Shaping a minibinder against a mannose-specific IIA component

The surface our binder covers is a patch of helices, part hydrophobic and part polar, that runs into a tail ending in a string of aspartates. It belongs to the PTS system mannose-specific IIA component of Dielma fastidiosa, and the binder is a helical miniprotein of 88 residues. Every structure and binding effect here is predicted by computer, not measured in a laboratory.

Here is the target: MKGLVIVSHGLLAAGMLDSAKLFLGSELPQVKACCLKADDSPEAFGDQIQQAIDEVNTGEGAIVFADLFGGTPFNQTLPLLSDQIDCIAGINFAMLLEYLSKRTFEEVDLPSIVQGGQQNIIEAKGYLSTLTLDDDD

And here is the starting binder: SELTREERIERAREIGRRVAEKVIRLAEEKLGMSPEEIRSGHMEIIGFIAYFLRRAGVDLELLDVAVDVMRDILGFRIPLPIVRRLLQ

Predicted structure:
């Protein structure tokens, strides 16, 4: 099963992992969170990411979910990419849940994860105003 | 007056069929999704599955029965733990 590392500025990665456990159970195998602290050097954080990748990779590779495109967590992940190590930046919780559920029974298509996350980003009043939920008035 | 287990199971199956049909109609008519997009099983669709199951009053003890029927109709494996949590 392909592993997952979540990387973020501050505790966002740890919070996302904690929230995922509410849906998927308290023991999520092959998942780690790396949280950049204010006093961390970028290089030291990159070493943490590499270590986390090694811990979650059982021979089938790993994916890194980064909070923001272009931030230190993302930038420190780039040198670690390979045929078996991938990255998605600008992640949201829907992407996390979809990846974690699907990786247990299929090979996950990363462009599809991105599409699903984009579809889950809605502006509530506009979105709901165009929907008619006919059968449940 | 009280439903037997077999009657409860059939009610859960009927709820699953009805909800799957509602989800397909919503996805195609309101969201403009192709059948392939529906079968991708993204979290937007999962959210509507949970929404309609809640409104239909699905028996949570028989959620797996409803979800199994919906899997056959919608064409993708529905993540039962996620749906269960959304209903709670």
């Amino acid at each position: 099963m392909k592993g997952l590392v979540i990387v973020s500025h501050g505790l966002l990665a740890a919070g996302m992992l904690d929230s995922a456990k509410l849906f998927l159970g308290s023991e999520l195998p092959q998942v780690k969170a790396c949280c950049l602290k204010a006093d961390d050097s970028p290089e030291a954080f990159g070493d943490q990411i590499q270590q986390a990748i090694d811990e979650v990779n059982t021979g089938e590779g790993a994916i890194v979910f980064a909070d923001l495109f272009g931030g230190t967590p993302f930038n420190q992940t780039l040198p670690l990419l390979s045929d078996q190590i991938d990255c998605i930046a600008g992640i949201n919780f829907a992407m996390l849940l979809e990846y974690l559920s699907k990786r247990t029974f299929e090979e996950v298509d990363l462009p599809s994860i991105v599409q699903g996350g984009q579809q889950n980003i809605i502006e509530a009043k506009g979105y709901l105003s165009t929907l008619t939920l006919d059968d449940d008035d | 007056s009280e439903l037997t287990r077999e009657e409860r199971i059939e009610r859960a199956r009927e709820i699953g069929r009805r909800v799957a049909e509602k989800v397909i109609r919503l996805a195609e008519e309101k969201l403009g999704m192709s059948p392939e997009e529906i079968r991708s099983g993204h979290m937007e669709i999962i959210g509507f599955i949970a929404y309609f199951l809640r409104r239909a009053g699905v028996d949570l003890e028989l959620l797996d029965v409803a979800v199994d029927v919906m899997r056959d109709i919608l064409g993708f494996r529905i993540p039962l733990p996620i749906v269960r949590r959304l209903l709670q």

Mutations are always in the binder. Each mutant is built on, and compared with, the best design so far, which I call the template.

We begin with S40E, in helix 2. Introducing it leaves the predicted affinity about the same. The glutamate keeps the backbone hydrogen bond to target K102 and adds a hydrogen bond to target S112, while binder L26 loses its contact with target L133. An extra hydrogen bond need not bring a net gain, and we keep the serine.

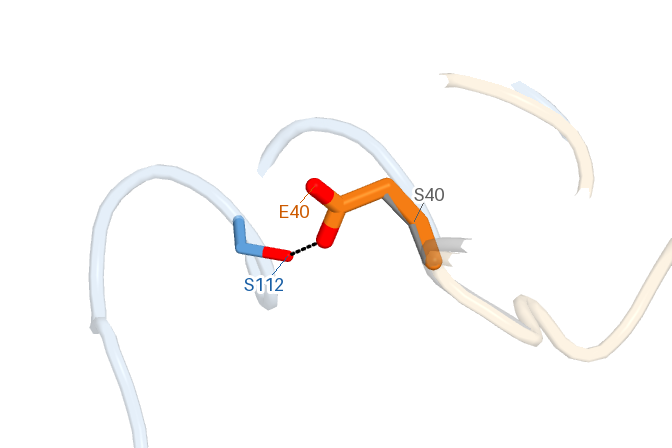
S40E beside target S112, with the old side chain in gray, the new one in orange and the target in blue. The close-ups each come from a single predicted structure, whose polar contacts are dashed; the description keeps to bonds found in a majority of the models.

Next come E37V in helix 2 and M43T in helix 3. The computed verdict is a loss. Position 37 only grazes the target with either side chain. Threonine 43 keeps target A94, meets E98 and hydrogen bonds to N120, but both it and binder I82 lose target L97. Uncovering that leucine may be the cost, though the mutations are not tested separately.

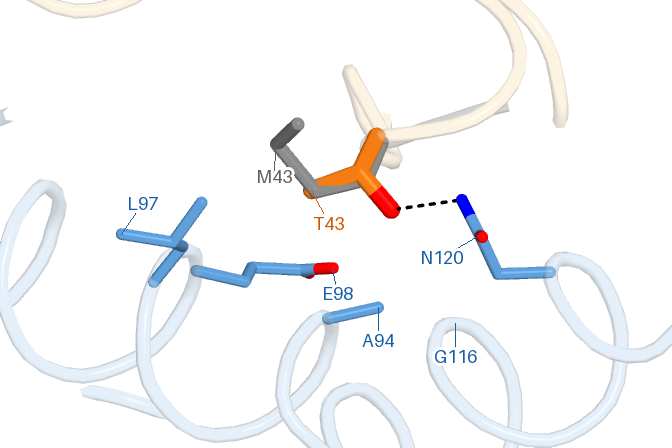
M43T among target A94, L97, E98, G116 and N120.

After L31W, in helix 1, the modelled interface is plausibly less stable. The leucine rests against target Y127, whereas the tryptophan meets target L131, and binder Y51 loses its hold on target L133. The larger ring may disturb how the tail lies on the binder.

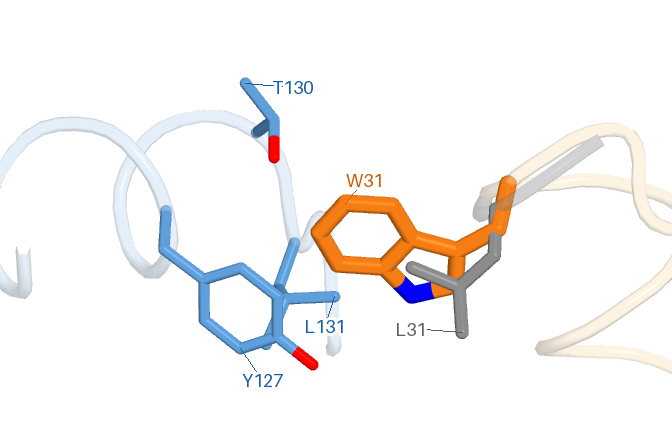
L31W with target Y127, T130 and L131.

What do G41S, in a loop, and R85Y, in helix 5, do to predicted binding? They reduce it sharply. In the template, the glycine brushes target K102 and the arginine lies against target L22 and F23. The mutant cannot be placed on the target reliably, so we have no new contacts to tell us which mutation is responsible.

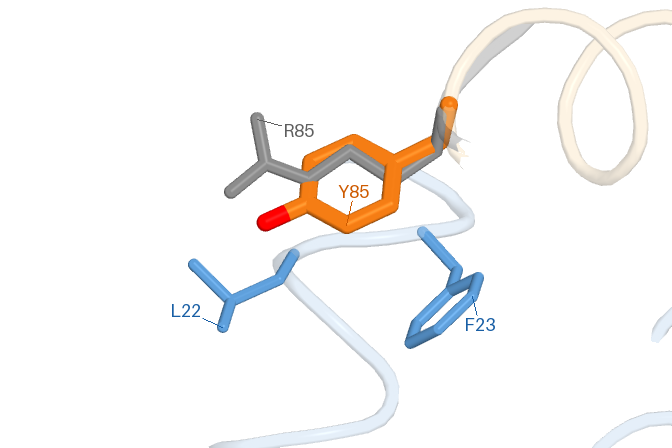
R85Y with target L22 and F23.

With K30Q, in helix 1, predicted affinity improves. The lysine simply leans on target T132. Glutamine keeps that contact and adds a hydrogen bond to the backbone of the same residue. Loops often leave backbone groups free for an amide to pair with, so this may help secure the tail. This mutant becomes the template.

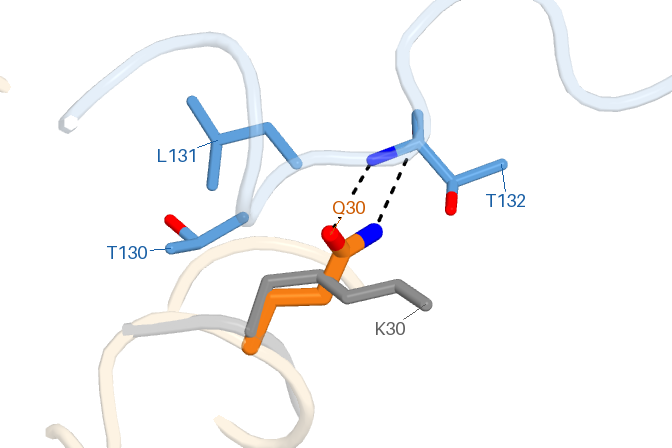
K30Q alongside target T130, L131 and T132.

Applying R77L, in a loop, together with R85V yields what is expected to be a looser binder. Leucine 77 still touches target F105, as the arginine does. At position 85, valine keeps target F23 but gives up L22. A short, branched side chain may lack the reach needed here, although either mutation could contribute.

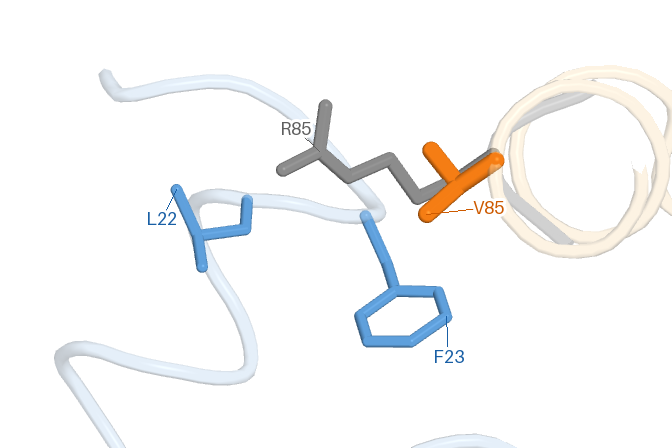
R85V next to target L22 and F23.

Introducing L26A in helix 1 and F48L in helix 3 lowers the predicted affinity. Alanine 26 loses target L133, and leucine 48 keeps only L131 of the phenylalanine's target partners Y127, L131 and L133. Binder Q30 also lets go of target T132. New contacts, including a salt bridge from binder R25 to target D134, apparently cannot make up for a smaller hydrophobic bed under the tail.

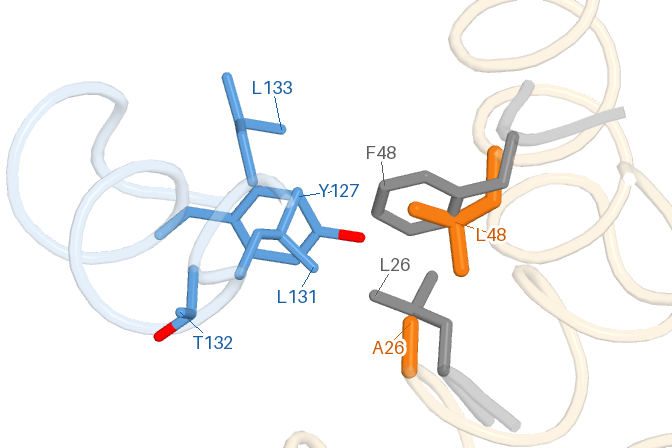
F48L and L26A with target Y127, L131, T132 and L133.

Now take L31F. The predicted verdict is a loss. In this template the leucine only skims target Y127 and L131, while phenylalanine presses against both, so the contacts do not explain the result. Since tryptophan also fares worse, I infer that this position accommodates aromatic bulk poorly.

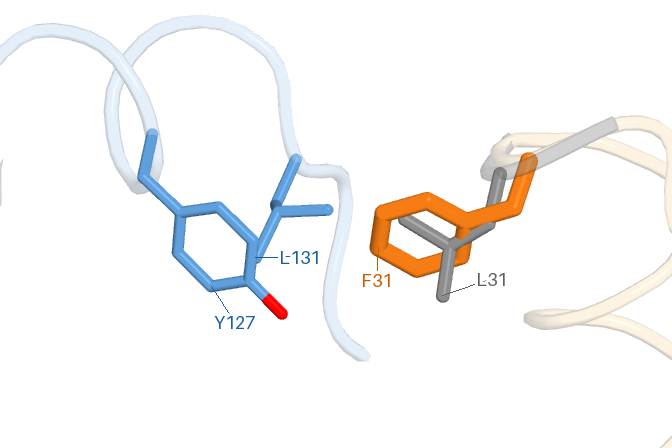
L31F beside target Y127 and L131.

After M43K, the computed interface is plausibly far less stable. Methionine sits against target A94 and L97, but with lysine no dependable arrangement of the complex emerges. The side chains are similar in length, so the likely trouble is the price of burying a charge against nonpolar residues, even with target E98 nearby.

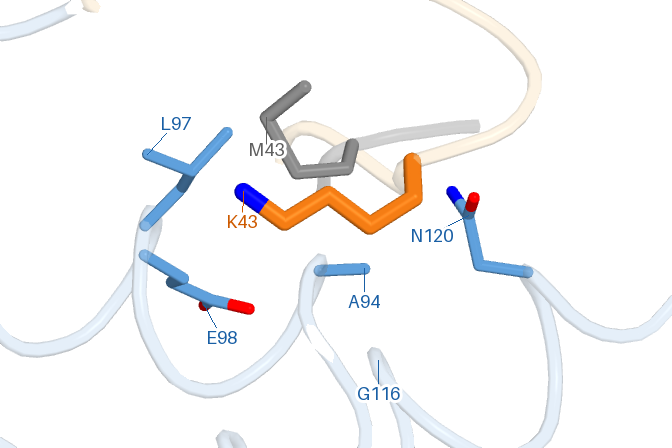
M43K among target A94, L97, E98, G116 and N120.

The effect of E44L and Y51W, both in helix 3, is to improve predicted binding. Position 44 trades a hydrogen bond to target Y127 for packing against target Q119, which binder H42 now touches too. Tryptophan 51 rests on target L133, just as tyrosine does. Leucine may be easier to bury than glutamate, but this pair alone cannot assign the credit. Both mutations enter the template.

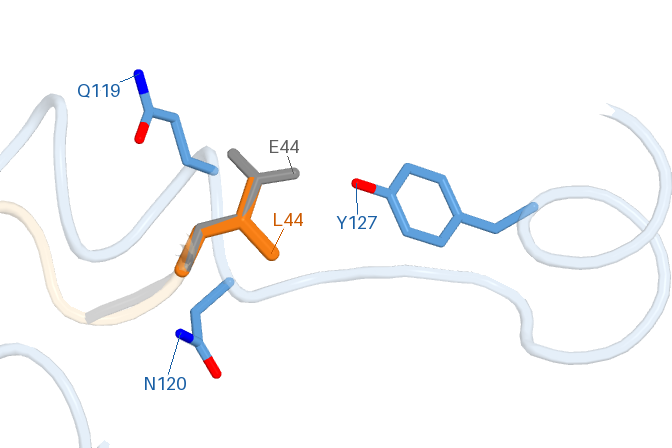
E44L with target Q119, N120 and Y127.

Following R55S, in helix 3, computed affinity is essentially unchanged. The arginine lies against target D135 and forms a salt bridge with it, while serine makes no lasting contact. Perhaps a charge pair near the end of a tail gains little over contact with water. The template keeps its arginine.

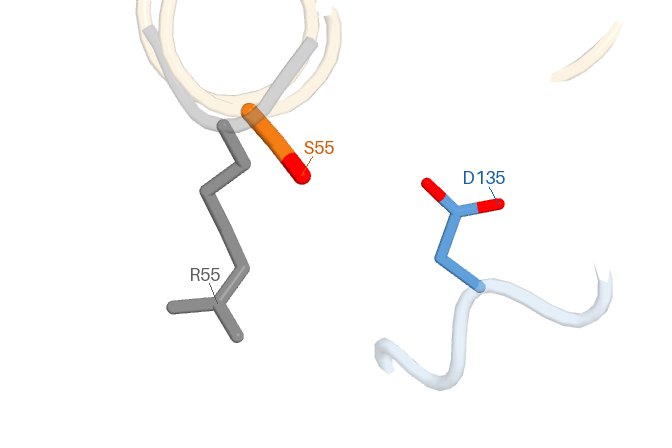
R55S near target D135.

M43Y gives a binder predicted to be much looser. Tyrosine retains target L97 but loses A94, and binder H42 loses target Q119. A rigid ring with a polar tip probably cannot settle where flexible methionine does. With the threonine and lysine mutants, this suggests a site selective for both shape and nonpolar character.

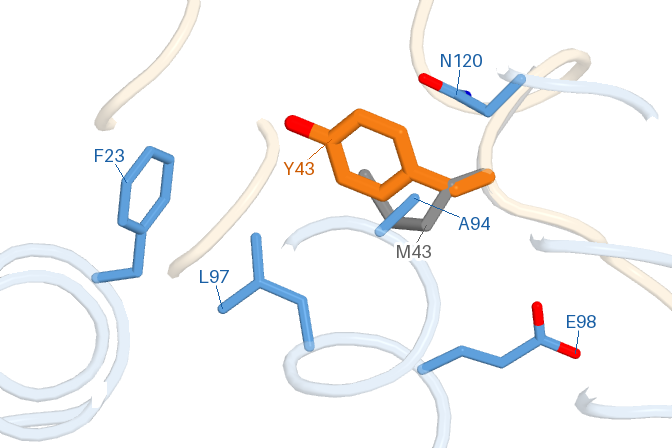
M43Y among target F23, A94, L97, E98 and N120.

Introducing W51Y, a return to the original residue, leaves the expected affinity about where it is. Either ring lies against target L133. This also separates the earlier pair: E44L without the tryptophan does about as well, so the leucine probably supplies most of that gain. The template stays as it is, with W51.

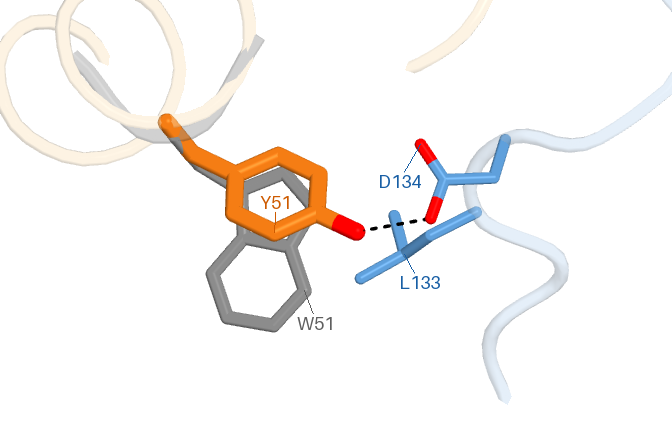
W51Y beside target L133 and D134.

For K22R, in helix 1, the computed verdict is neutral. Lysine hovers at the edge of the target's aspartates, D134 to D137. Arginine forms a salt bridge with target D135 and a hydrogen bond to the backbone of target T132. As with R55S, pairing with the acidic tip seems to matter little, and we keep the lysine.

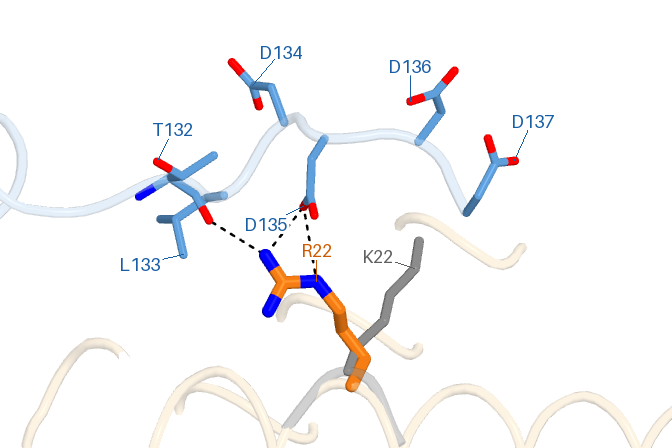
K22R along the target's tail from T132 to D137.

With E37L and F48S together, the modelled interface is plausibly much less stable. Leucine 37 makes firmer contact with target Q115. Serine 48 hydrogen bonds to target Y127 but gives up the ring's packing against Y127, L131 and L133. Binder L26 shifts off target L133, and binder Q30 loses its bond to the target T132 backbone. I suspect the missing ring, although neither mutant at position 48 changes it alone.

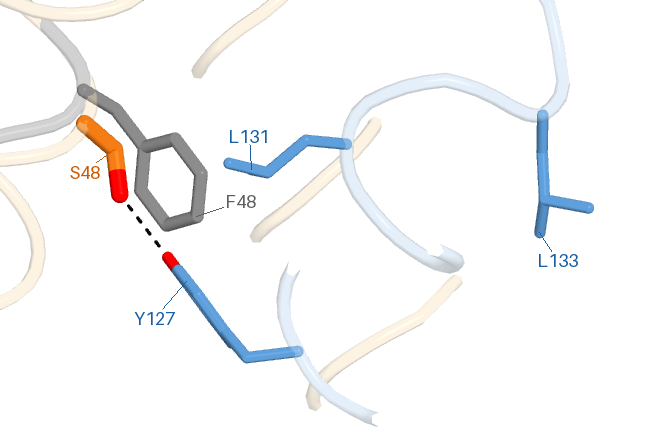
F48S with target Y127, L131 and L133.

What H42N does to predicted binding is reduce it. From the loop before helix 3, histidine hydrogen bonds to target E98 and nestles among target E98, S112, G116 and Q119. Asparagine keeps G116 and hydrogen bonds to Q119, but loses E98 and S112. Elsewhere, binder E37 gains a hydrogen bond to target Q115, and binder F48 loses target L133. The smaller amide seems unable to fill the ring's place.

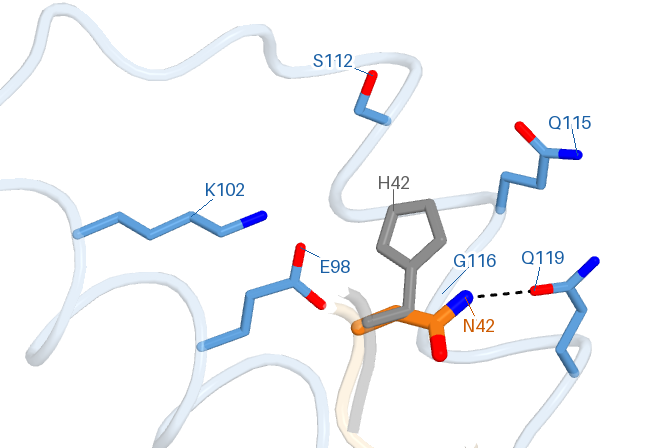
H42N among target E98, K102, S112, Q115, G116 and Q119.

After Q30K and R55Q, expected affinity falls. Lysine 30 touches target L133 in place of L131 and T132, and the bond to the T132 backbone disappears. Glutamine 55 loses the salt bridge to target D135. Binder F48 and W51 both leave target L133, while binder L26 and W51 pick up target L131. Because K30Q alone is favorable and R55S alone is neutral, position 30 is the likelier cause.

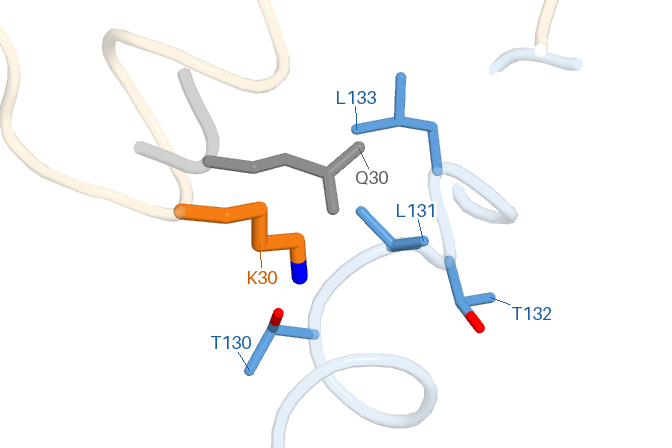
Q30K alongside target T130, L131, T132 and L133.

K22S and L26F, applied together, yield a binder modelled as looser. Serine 22 loses the lysine's faint contact with the target's aspartates. Phenylalanine 26 keeps target L133 and adds L131, while binder H42 loses target Q119. These contacts offer no clear explanation, and we cannot single out either mutation.

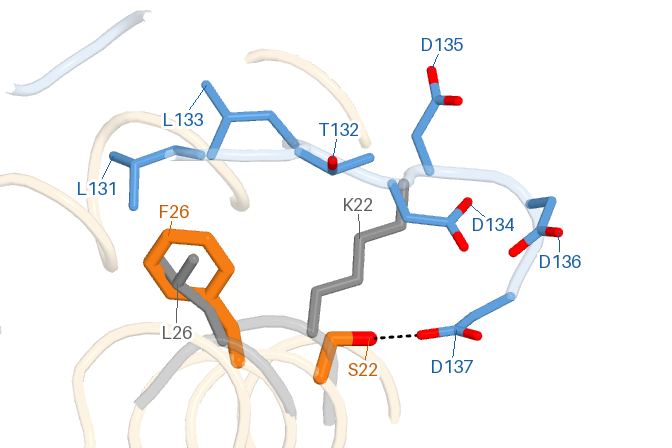
L26F and K22S along the target's tail from L131 to D137.

The best design overall therefore carries K30Q, E44L and Y51W. It is predicted to bind better than the starting design, and its interface is modelled with confidence.

Here is its sequence: SELTREERIERAREIGRRVAEKVIRLAEEQLGMSPEEIRSGHMLIIGFIAWFLRRAGVDLELLDVAVDVMRDILGFRIPLPIVRRLLQ

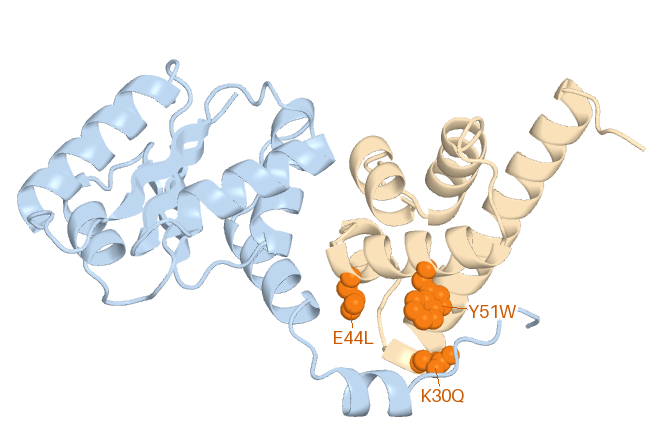
The whole final complex, with the target in pale blue, the binder in pale orange and the side chains from K30Q, E44L and Y51W as orange spheres.

So what does this target want? On its helical surface, the predictions favor a flexible, nonpolar methionine at binder position 43 against target A94 and L97, a histidine at 42 bonded to target E98, and a leucine at 44 against target Q119. Binder I82, R85 and L86 cover target F23, and binder R77 covers target F105. Keeping those arginines looks prudent, though the evidence comes only from paired mutations.

Along the tail, the predictions favor a glutamine at binder position 30 that can bond to the backbone of target T132. They also favor a hydrophobic bed for target Y127, L131 and L133, with either tyrosine or tryptophan at 51 and, judging from paired mutations, leucine at 26 and phenylalanine at 48.

They disfavor a charge or an aromatic ring at binder position 43, aromatic bulk at 31, and a smaller side chain at 42 or, probably, 48. Salt bridges to the target's acidic tip are predicted to add little, so the priority is well-fitted packing and a hydrogen bond from position 30 to the tail's backbone.